The target is a Xanthomonas citri protein annotated as containing a calcium/calmodulin-dependent protein kinase II association domain.

Target sequence: MADLYAPDGVLLPTVSNEVRASREQIENYFEMFLTKKPQGVVNYRTVRVLDDDSAVDAGVYTFTLTDKAGNKSNVQARYTFVYEKRDGKWLIINHHSSAMPEVDTRAAVAKAK

Starting minibinder: HLSLEQEIRVLSELLEVKREELESFLEMAERYLENKVSSPKERREAEESIRSMANMFIEGMETVLEAIEALEAAMQ

A model of the two together, with the target as the first chain:
């Protein structure tokens, strides 16, 4: 997974404030993410080729995650992958994943009890 | 039914992805399965998660290559 990223690739994950800018940081993120048993699907994507060696894939994906008790939940995010072709190989040079911006305020009210 | 390694190999051959590009992915997946997974059930779940993420990447690359091919055709 981390090997799909360029050595100087950057990951900005949905649920972590830490930007992952090294292979070790990206691998640590995916090891943690795998503990949640993710199952992902792309809801829609738009691909734009920038030139012979660069492209952008942006859209929305949804991950079904599983907690320790076996309960499933869905996390949906807006994503951007930026690809660059290096030595005949397409690599991710930037991956941004951001939470959906509309926040359900009912959860905040429940906490106030 | 195929093992995770065999399924990824089949997809690599179908999409003409070079073997060395997938070897690093397979090495990371094998390290995770060996070091962090302790039961047959957990192994199956981890393999499904790894396969799901790999498929999303492969589908993205297919779309990029199709878009490039379409642009090349339009330029002729």
């Amino acid at each position: 997974m981390a090997d799909l990223y360029a050595p100087d690739g950057v990951l900005l994950p949905t649920v972590s404030n830490e930007v992952r800018a090294s292979r070790e940081q990206i691998e640590n993120y995916f090891e943690m993410f795998l503990t949640k048993k993710p199952q992902g699907v792309v809801n829609y994507r738009t691909v734009r080729v920038l030139d012979d060696d660069s492209a952008v894939d942006a859209g929305v994906y949804t991950f079904t995650l599983t907690d320790k008790a076996g309960n499933k939940s869905n996390v949906q995010a807006r994503y951007t992958f930026v690809y660059e072709k290096r030595d005949g190989k397409w690599l991710i040079i930037n991956h941004h994943s951001s939470a959906m911006p509309e926040v359900d305020t009912r959860a905040a009210v429940a906490k106030a009890k | 039914h195929l093992s995770l390694e065999q399924e990824i190999r089949v997809l690599s051959e179908l999409l003409e992805v070079k073997r060395e590009e997938l070897e690093s992915f397979l090495e990371m997946a094998e390290r995770y399965l060996e070091n962090k997974v302790s039961s047959p059930k957990e192994r199956r779940e981890a393999e499904e998660s790894i396969r799901s993420m790999a498929n999303m990447f492969i589908e993205g690359m297919e779309t990029v290559l199709e878009a490039i091919e379409a642009l090349e055709a339009a330029m002729q």

All structures and outcomes here are computed, with no binding measurements behind them.

What happens with p.Glu48Arg in the binder's second helix, where glutamate makes a backbone hydrogen bond to target Gln39?

Result: No real change is predicted, and the starting design remains the current lead. The mutant's position on the target is too uncertain to interpret.

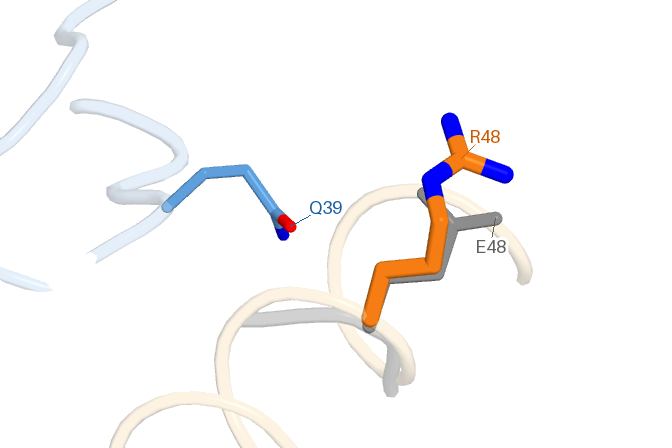
Binder p.Glu48Arg beside target Gln39, with the old side chain gray, the new one orange and target residues blue. These views use one predicted model apiece and draw its polar contacts as dashes; the description keeps to bonds found in a majority of the models.

What about p.Phe25Met in the first helix, where the ring rests on target Met1?

Result: The mutant ties in silico and is set aside. Methionine touches target Leu4 instead, apparently trading one hydrophobic contact for another.

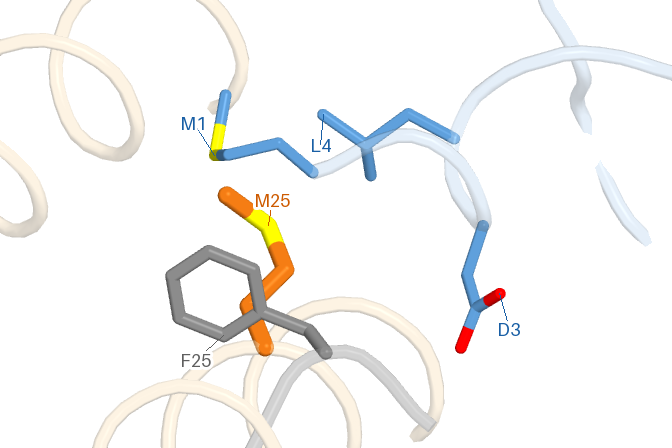
Binder p.Phe25Met with target Met1, Asp3 and Leu4.

How does p.Glu42Asp combine with p.Glu48Arg? Binder Glu42 has no stable contact, while Glu48 bonds to target Gln39.

Result: The pair is predicted to improve binding greatly and becomes the current lead. The binder shifts, bringing its Leu2 against target Asp51 and its Val10 against target Val49 and Asp52, while some second-helix packing is lost. Arg48 keeps the backbone bond and Asp42 has no steady partner, so their own contacts don't explain the gain.

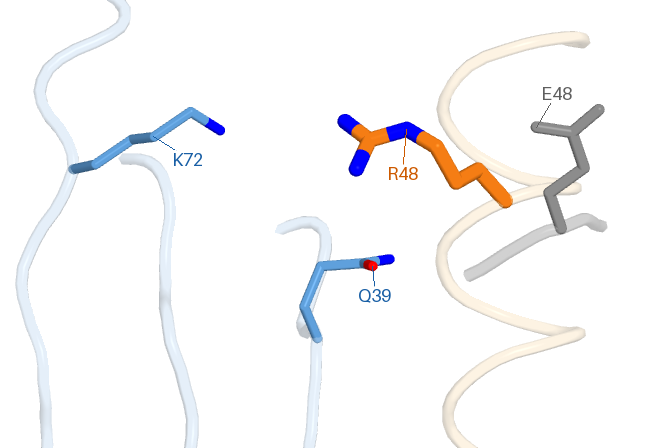
Binder p.Glu48Arg near target Gln39 and Lys72, with the old binder overlaid on the new pose.

What do p.Tyr32Ala and p.Phe57Asp do, replacing rings that lie against target Leu34 and Met1, respectively?

Result: This mutant underperforms badly in silico and is dropped. No reliable pose emerges. Losing two aromatic side chains probably removes useful packing, though either replacement could be responsible.

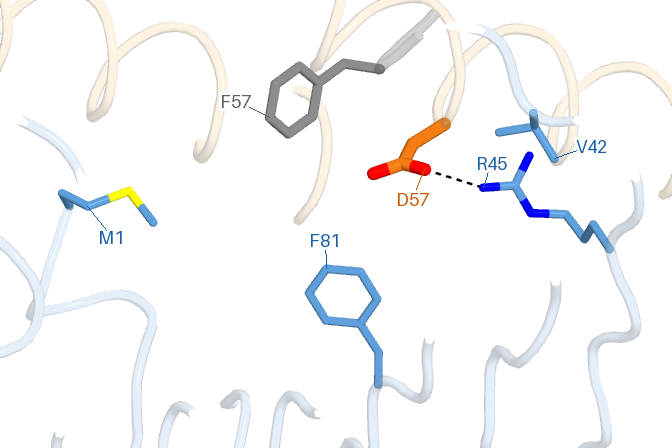
Binder p.Phe57Asp with target Met1, Val42, Arg45 and Phe81.

How do p.Leu14Glu and p.Met56Phe fare? Binder Leu14 sits against target Ala55, Tyr83 and Trp90, and Met56 against target Gly40, Val41, Val42, Tyr61 and Phe63.

Result: They are predicted to impair binding severely and are discarded. The complex cannot be modelled confidently. A charge may suit the first hydrophobic patch poorly, or a rigid ring may crowd the second.

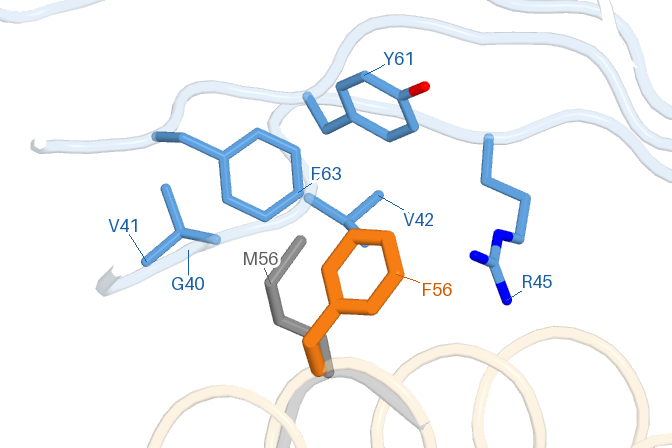
Binder p.Met56Phe among target Gly40, Val41, Val42, Arg45, Tyr61 and Phe63.

What comes of p.Glu59Val, at a second-helix position that only grazes target Val42 and Arg45?

Result: The mutant outperforms in silico and becomes the current lead. Valine settles against target Val42, and binder Met28 and Thr63 pick up target Leu34 and Thr46, respectively. A small hydrophobic group probably matches the neighboring valine better than a carboxylate does.

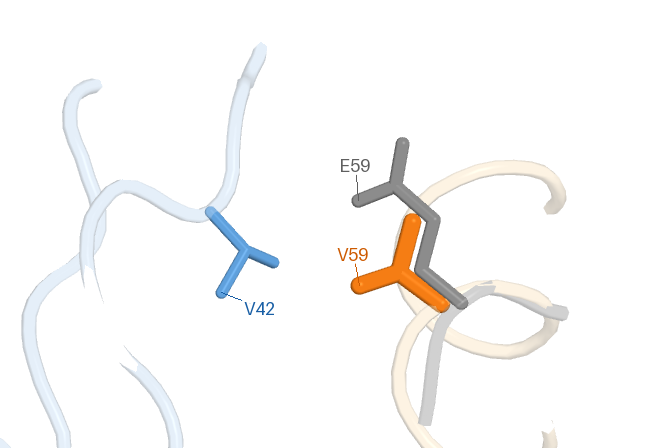
Binder p.Glu59Val beside target Val42.

What if p.Leu14Val and p.Glu21Asp shorten two first-helix side chains? Leu14 meets target Ala55, Tyr83 and Trp90, while Glu21 touches target Leu4 and hydrogen-bonds to Tyr83.

Result: Predicted binding is sharply impaired, so the current lead stays. With no dependable pose, one can only infer that either or both side chains now fall short of their partners.

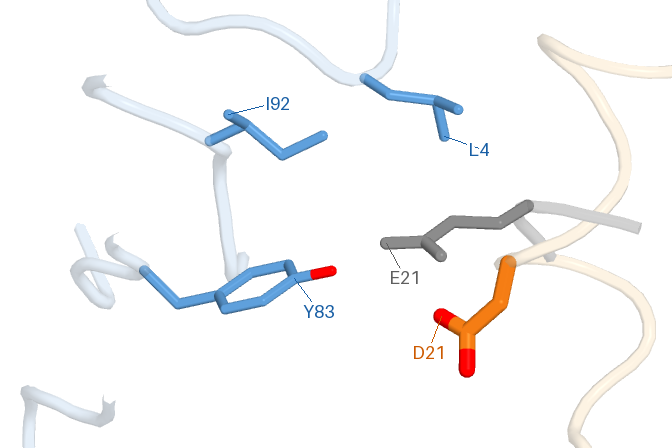
Binder p.Glu21Asp near target Leu4, Tyr83 and Ile92, with the mutant overlaid on the earlier pose.

What does p.Ser24Met do to a serine that touches target Met1 and Leu4 and hydrogen-bonds to the Met1 backbone?

Result: The mutant performs about equally in silico and is not kept. Methionine reaches target Asp3 and Leu4, perhaps offsetting the lost hydrogen bond with packing.

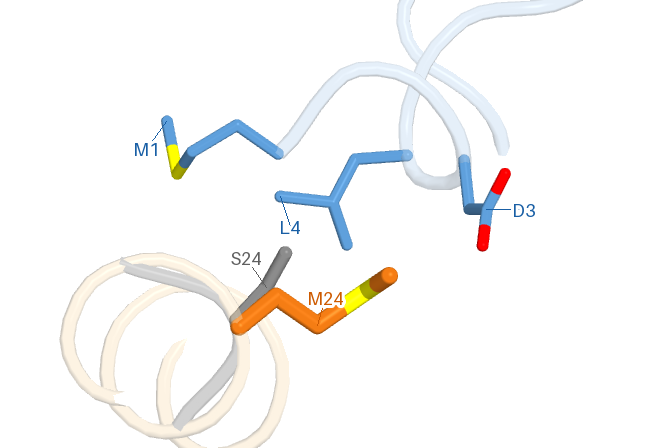
Binder p.Ser24Met with target Met1, Asp3 and Leu4.

Does p.Val17Ile matter, where valine lies against target Tyr83 and Trp90?

Result: Predicted binding holds steady, and valine stays. Isoleucine touches the same rings, suggesting room for an extra carbon but little reward for it.

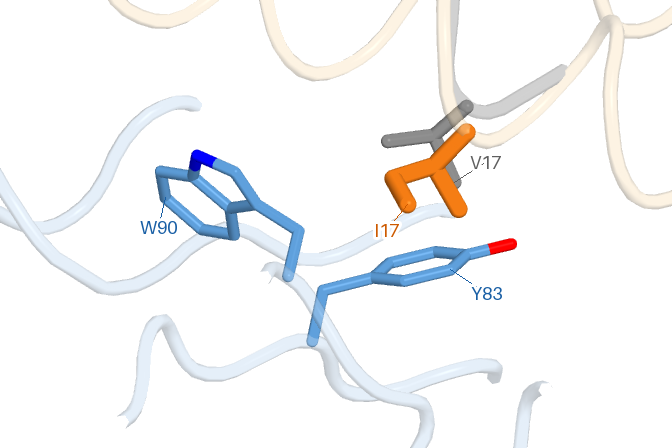
Binder p.Val17Ile against target Tyr83 and Trp90.

How about p.Phe25Lys with p.Arg48Met? Phe25 now contacts target Met1 and Leu34, and Arg48 has its backbone bond to target Gln39.

Result: The pair underperforms by a wide margin in silico and is rejected. No trustworthy pose is found. Methionine was tolerated at binder position 25, so a charge among hydrophobic neighbors is a plausible cause, but losing the arginine may also matter.

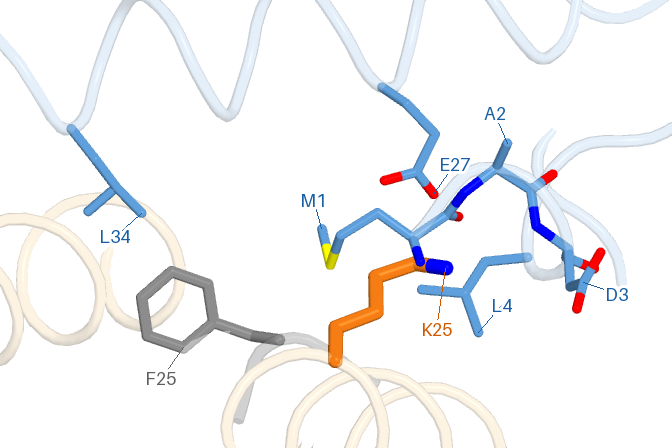
Binder p.Phe25Lys near target Met1, Leu4 and Leu34, with the mutant overlaid on the earlier pose.

What follows from p.Leu2Phe and p.Arg48His? Leu2, near the binder's tip, touches target Asp51 and Asp52, while Arg48 bonds to target Gln39.

Result: The mutant is level with the current lead in silico and is left behind. Phe2 meets target Val49 and Asp51, and His48 adds a hydrogen bond to Gln39. Small packing losses elsewhere may cancel any benefit.

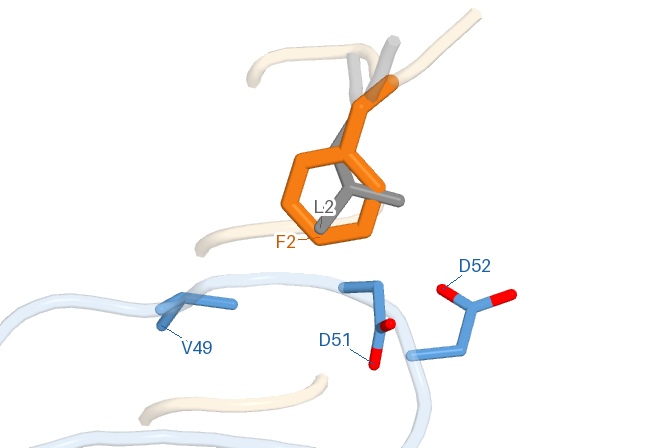
Binder p.Leu2Phe with target Val49, Asp51 and Asp52.

What is the effect of p.Arg31Lys and p.Ser52Asp? Arg31 forms a salt bridge with target Glu27, and Ser52 touches target Gln39 and hydrogen-bonds to the Gly40 backbone.

Result: Little change in binding is predicted, and neither is retained. Aspartate preserves serine's contacts, while lysine loses the salt bridge, which therefore seems dispensable.

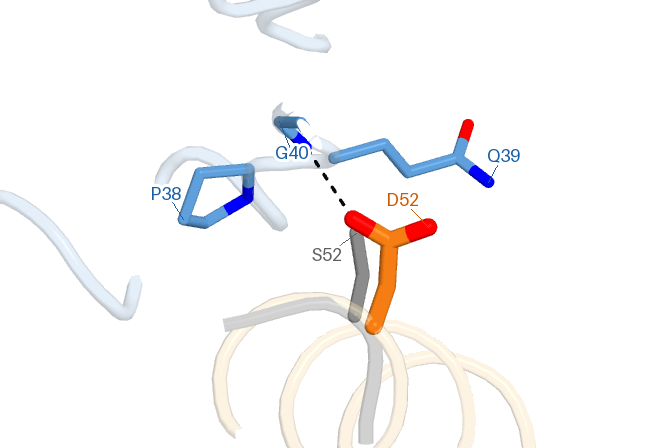
Binder p.Ser52Asp beside target Pro38, Gln39 and Gly40.

How does p.Glu7Gln pair with p.Ser24Met? Glu7 just brushes target Val49, and Ser24 contacts target Met1 and Leu4.

Result: It is another draw in silico, leaving the current lead in place. Gln7 sits closer against Val49 and Met24 again meets target Asp3 and Leu4, with no evident net benefit.

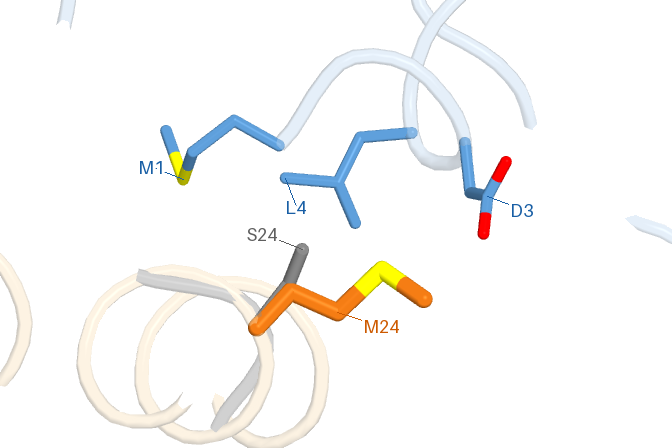
Binder p.Ser24Met, from the double mutant, with target Met1, Asp3 and Leu4.

What about p.Lys36Gly in the binder's connecting loop and p.Ala70Arg in its second helix, where neither original residue steadily touches the target?

Result: Together they are predicted to improve binding, making this the current lead. Neither new residue has a steady contact either. Target Lys37 gains a hydrogen bond to binder Tyr32 and a salt bridge to binder Asp42, giving up bonds to binder Glu45 and Ser49. Glycine may let the loop resettle, but the pair's effects cannot be separated.

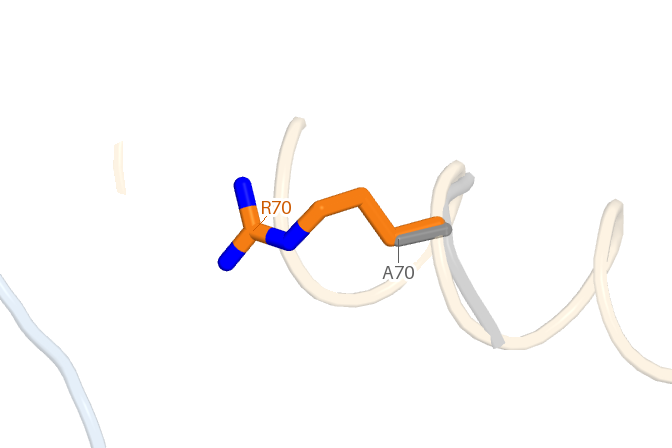
Binder p.Ala70Arg, with no target residue close enough to draw.

How do p.Val10Trp and p.Met28Ser play out? Val10 touches target Val49, Asp52 and Trp90, and Met28 touches target Met1, Phe30, Glu31 and Leu34.

Result: A large impairment of binding is predicted, and both are dropped. Serine makes only glancing contacts, while binder Trp10, Glu13 and Leu14 all lose their packing against target Trp90. Too much bulk at one site and too little at the other are both plausible causes.

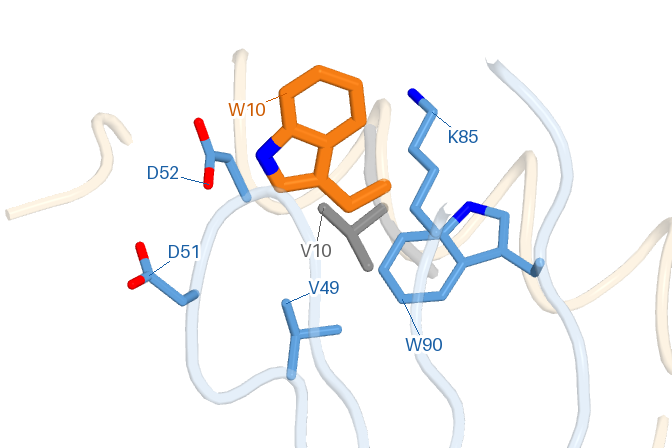
Binder p.Val10Trp among target Val49, Asp51, Asp52, Lys85 and Trp90.

What happens with p.Glu21Met and p.Ser24Lys? Both original residues touch target Leu4, with Glu21 hydrogen-bonding to target Tyr83 and Ser24 to the target's Met1 backbone.

Result: The mutant matches the current lead in silico without displacing it. Met21 contacts target Leu4 and Phe81, and Lys24 forms a salt bridge with target Asp3, seemingly compensating for the lost hydrogen bonds.

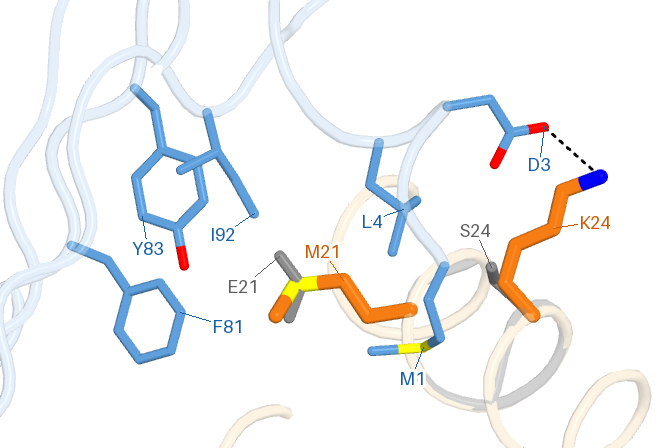
Binder p.Glu21Met and p.Ser24Lys with target Met1, Asp3, Leu4, Phe81, Tyr83 and Ile92.

What do p.Ser52Gly and p.Thr63Phe bring? Ser52 contacts target Gln39 and Gly40, while Thr63 lies along target Arg45, Thr46 and Val47, hydrogen-bonding to the arginine.

Result: Predicted binding barely moves, and neither is adopted. Glycine makes little contact, and phenylalanine covers Arg45 and Val47. New bonds from binder Gln6 and Arg9 to target Asp52 may balance the losses.

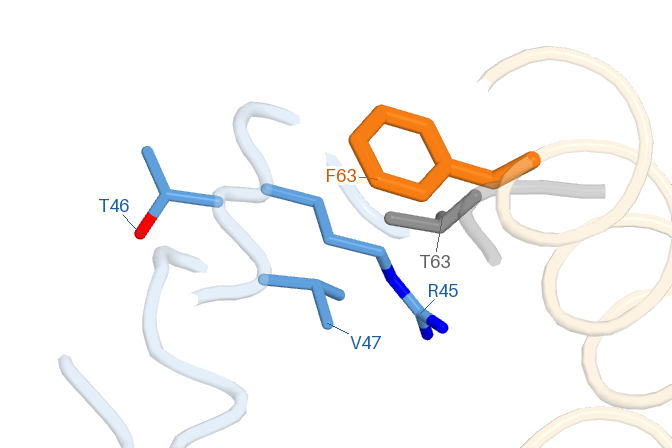
Binder p.Thr63Phe along target Arg45, Thr46 and Val47.

How do p.Glu7Asp and p.Ser49His compare? Glu7 rests on target Val49, and Ser49 fits against target Lys37 and Pro38, hydrogen-bonding to the proline's backbone.

Result: The mutant underperforms in silico and is not kept. Asp7 still touches Val49, but His49 lacks the backbone bond, and target Lys37 loses its bonds to binder Tyr32 and Asp42, pairing with binder Glu45 instead. The larger ring may disturb this loop, though the aspartate cannot be ruled out.

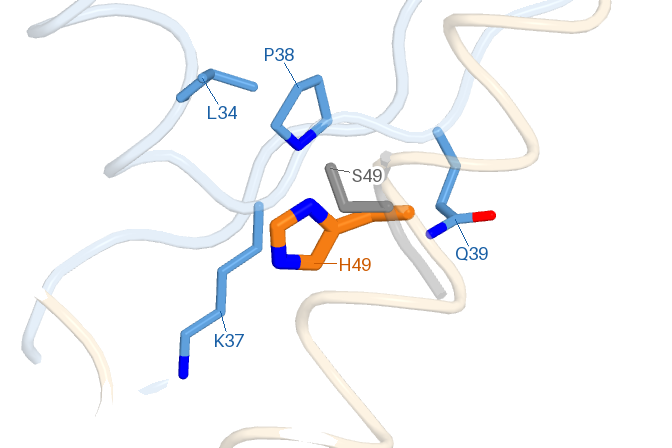
Binder p.Ser49His with target Leu34, Lys37, Pro38 and Gln39.

The best design overall carries p.Lys36Gly, p.Glu42Asp, p.Glu48Arg, p.Glu59Val and p.Ala70Arg. It far outperforms the start in silico, with a confidently modelled interface.

Final sequence: HLSLEQEIRVLSELLEVKREELESFLEMAERYLENGVSSPKDRREAERSIRSMANMFIVGMETVLEAIERLEAAMQ

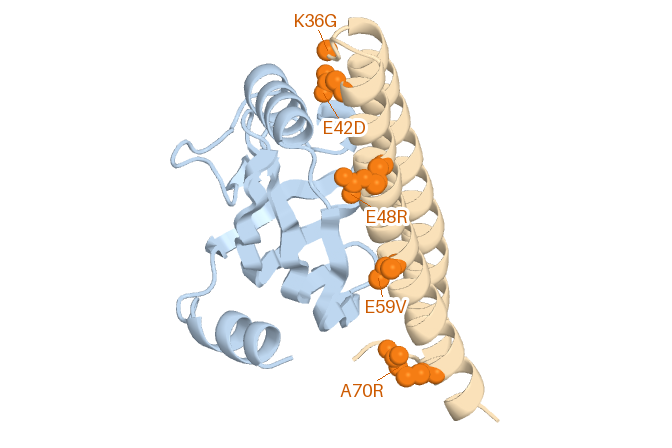
The final complex, with the target pale blue, the binder pale orange and side chains that differ from the start as orange spheres.

The predictions favor hydrophobic side chains of the right size over three target patches. Binder Val10, Leu14 and Val17 cover the patch around target Val49, Tyr83 and Trp90. Binder Phe25, Met28 and Tyr32 gather around target Leu34. Binder Met53, Met56 and Val59 span the surface from target Phe33 and Phe63 to Val42, with the valine the only gain traced to a single replacement.

Around these patches, the predictions favor small Ser49 against the target's Lys37–Pro38 loop, with binder Tyr32 and Asp42 bonding to the lysine. Binder position 21 accepts a long side chain, polar or not, while positions 24 and 52 tolerate varied chemistry.

The things to avoid appear to be adding charge to the hydrophobic patches, shrinking the side chains that fill them and forcing large rings into positions 10, 49 or 56. Each of those warnings rests on paired replacements, so the individual culprits remain uncertain.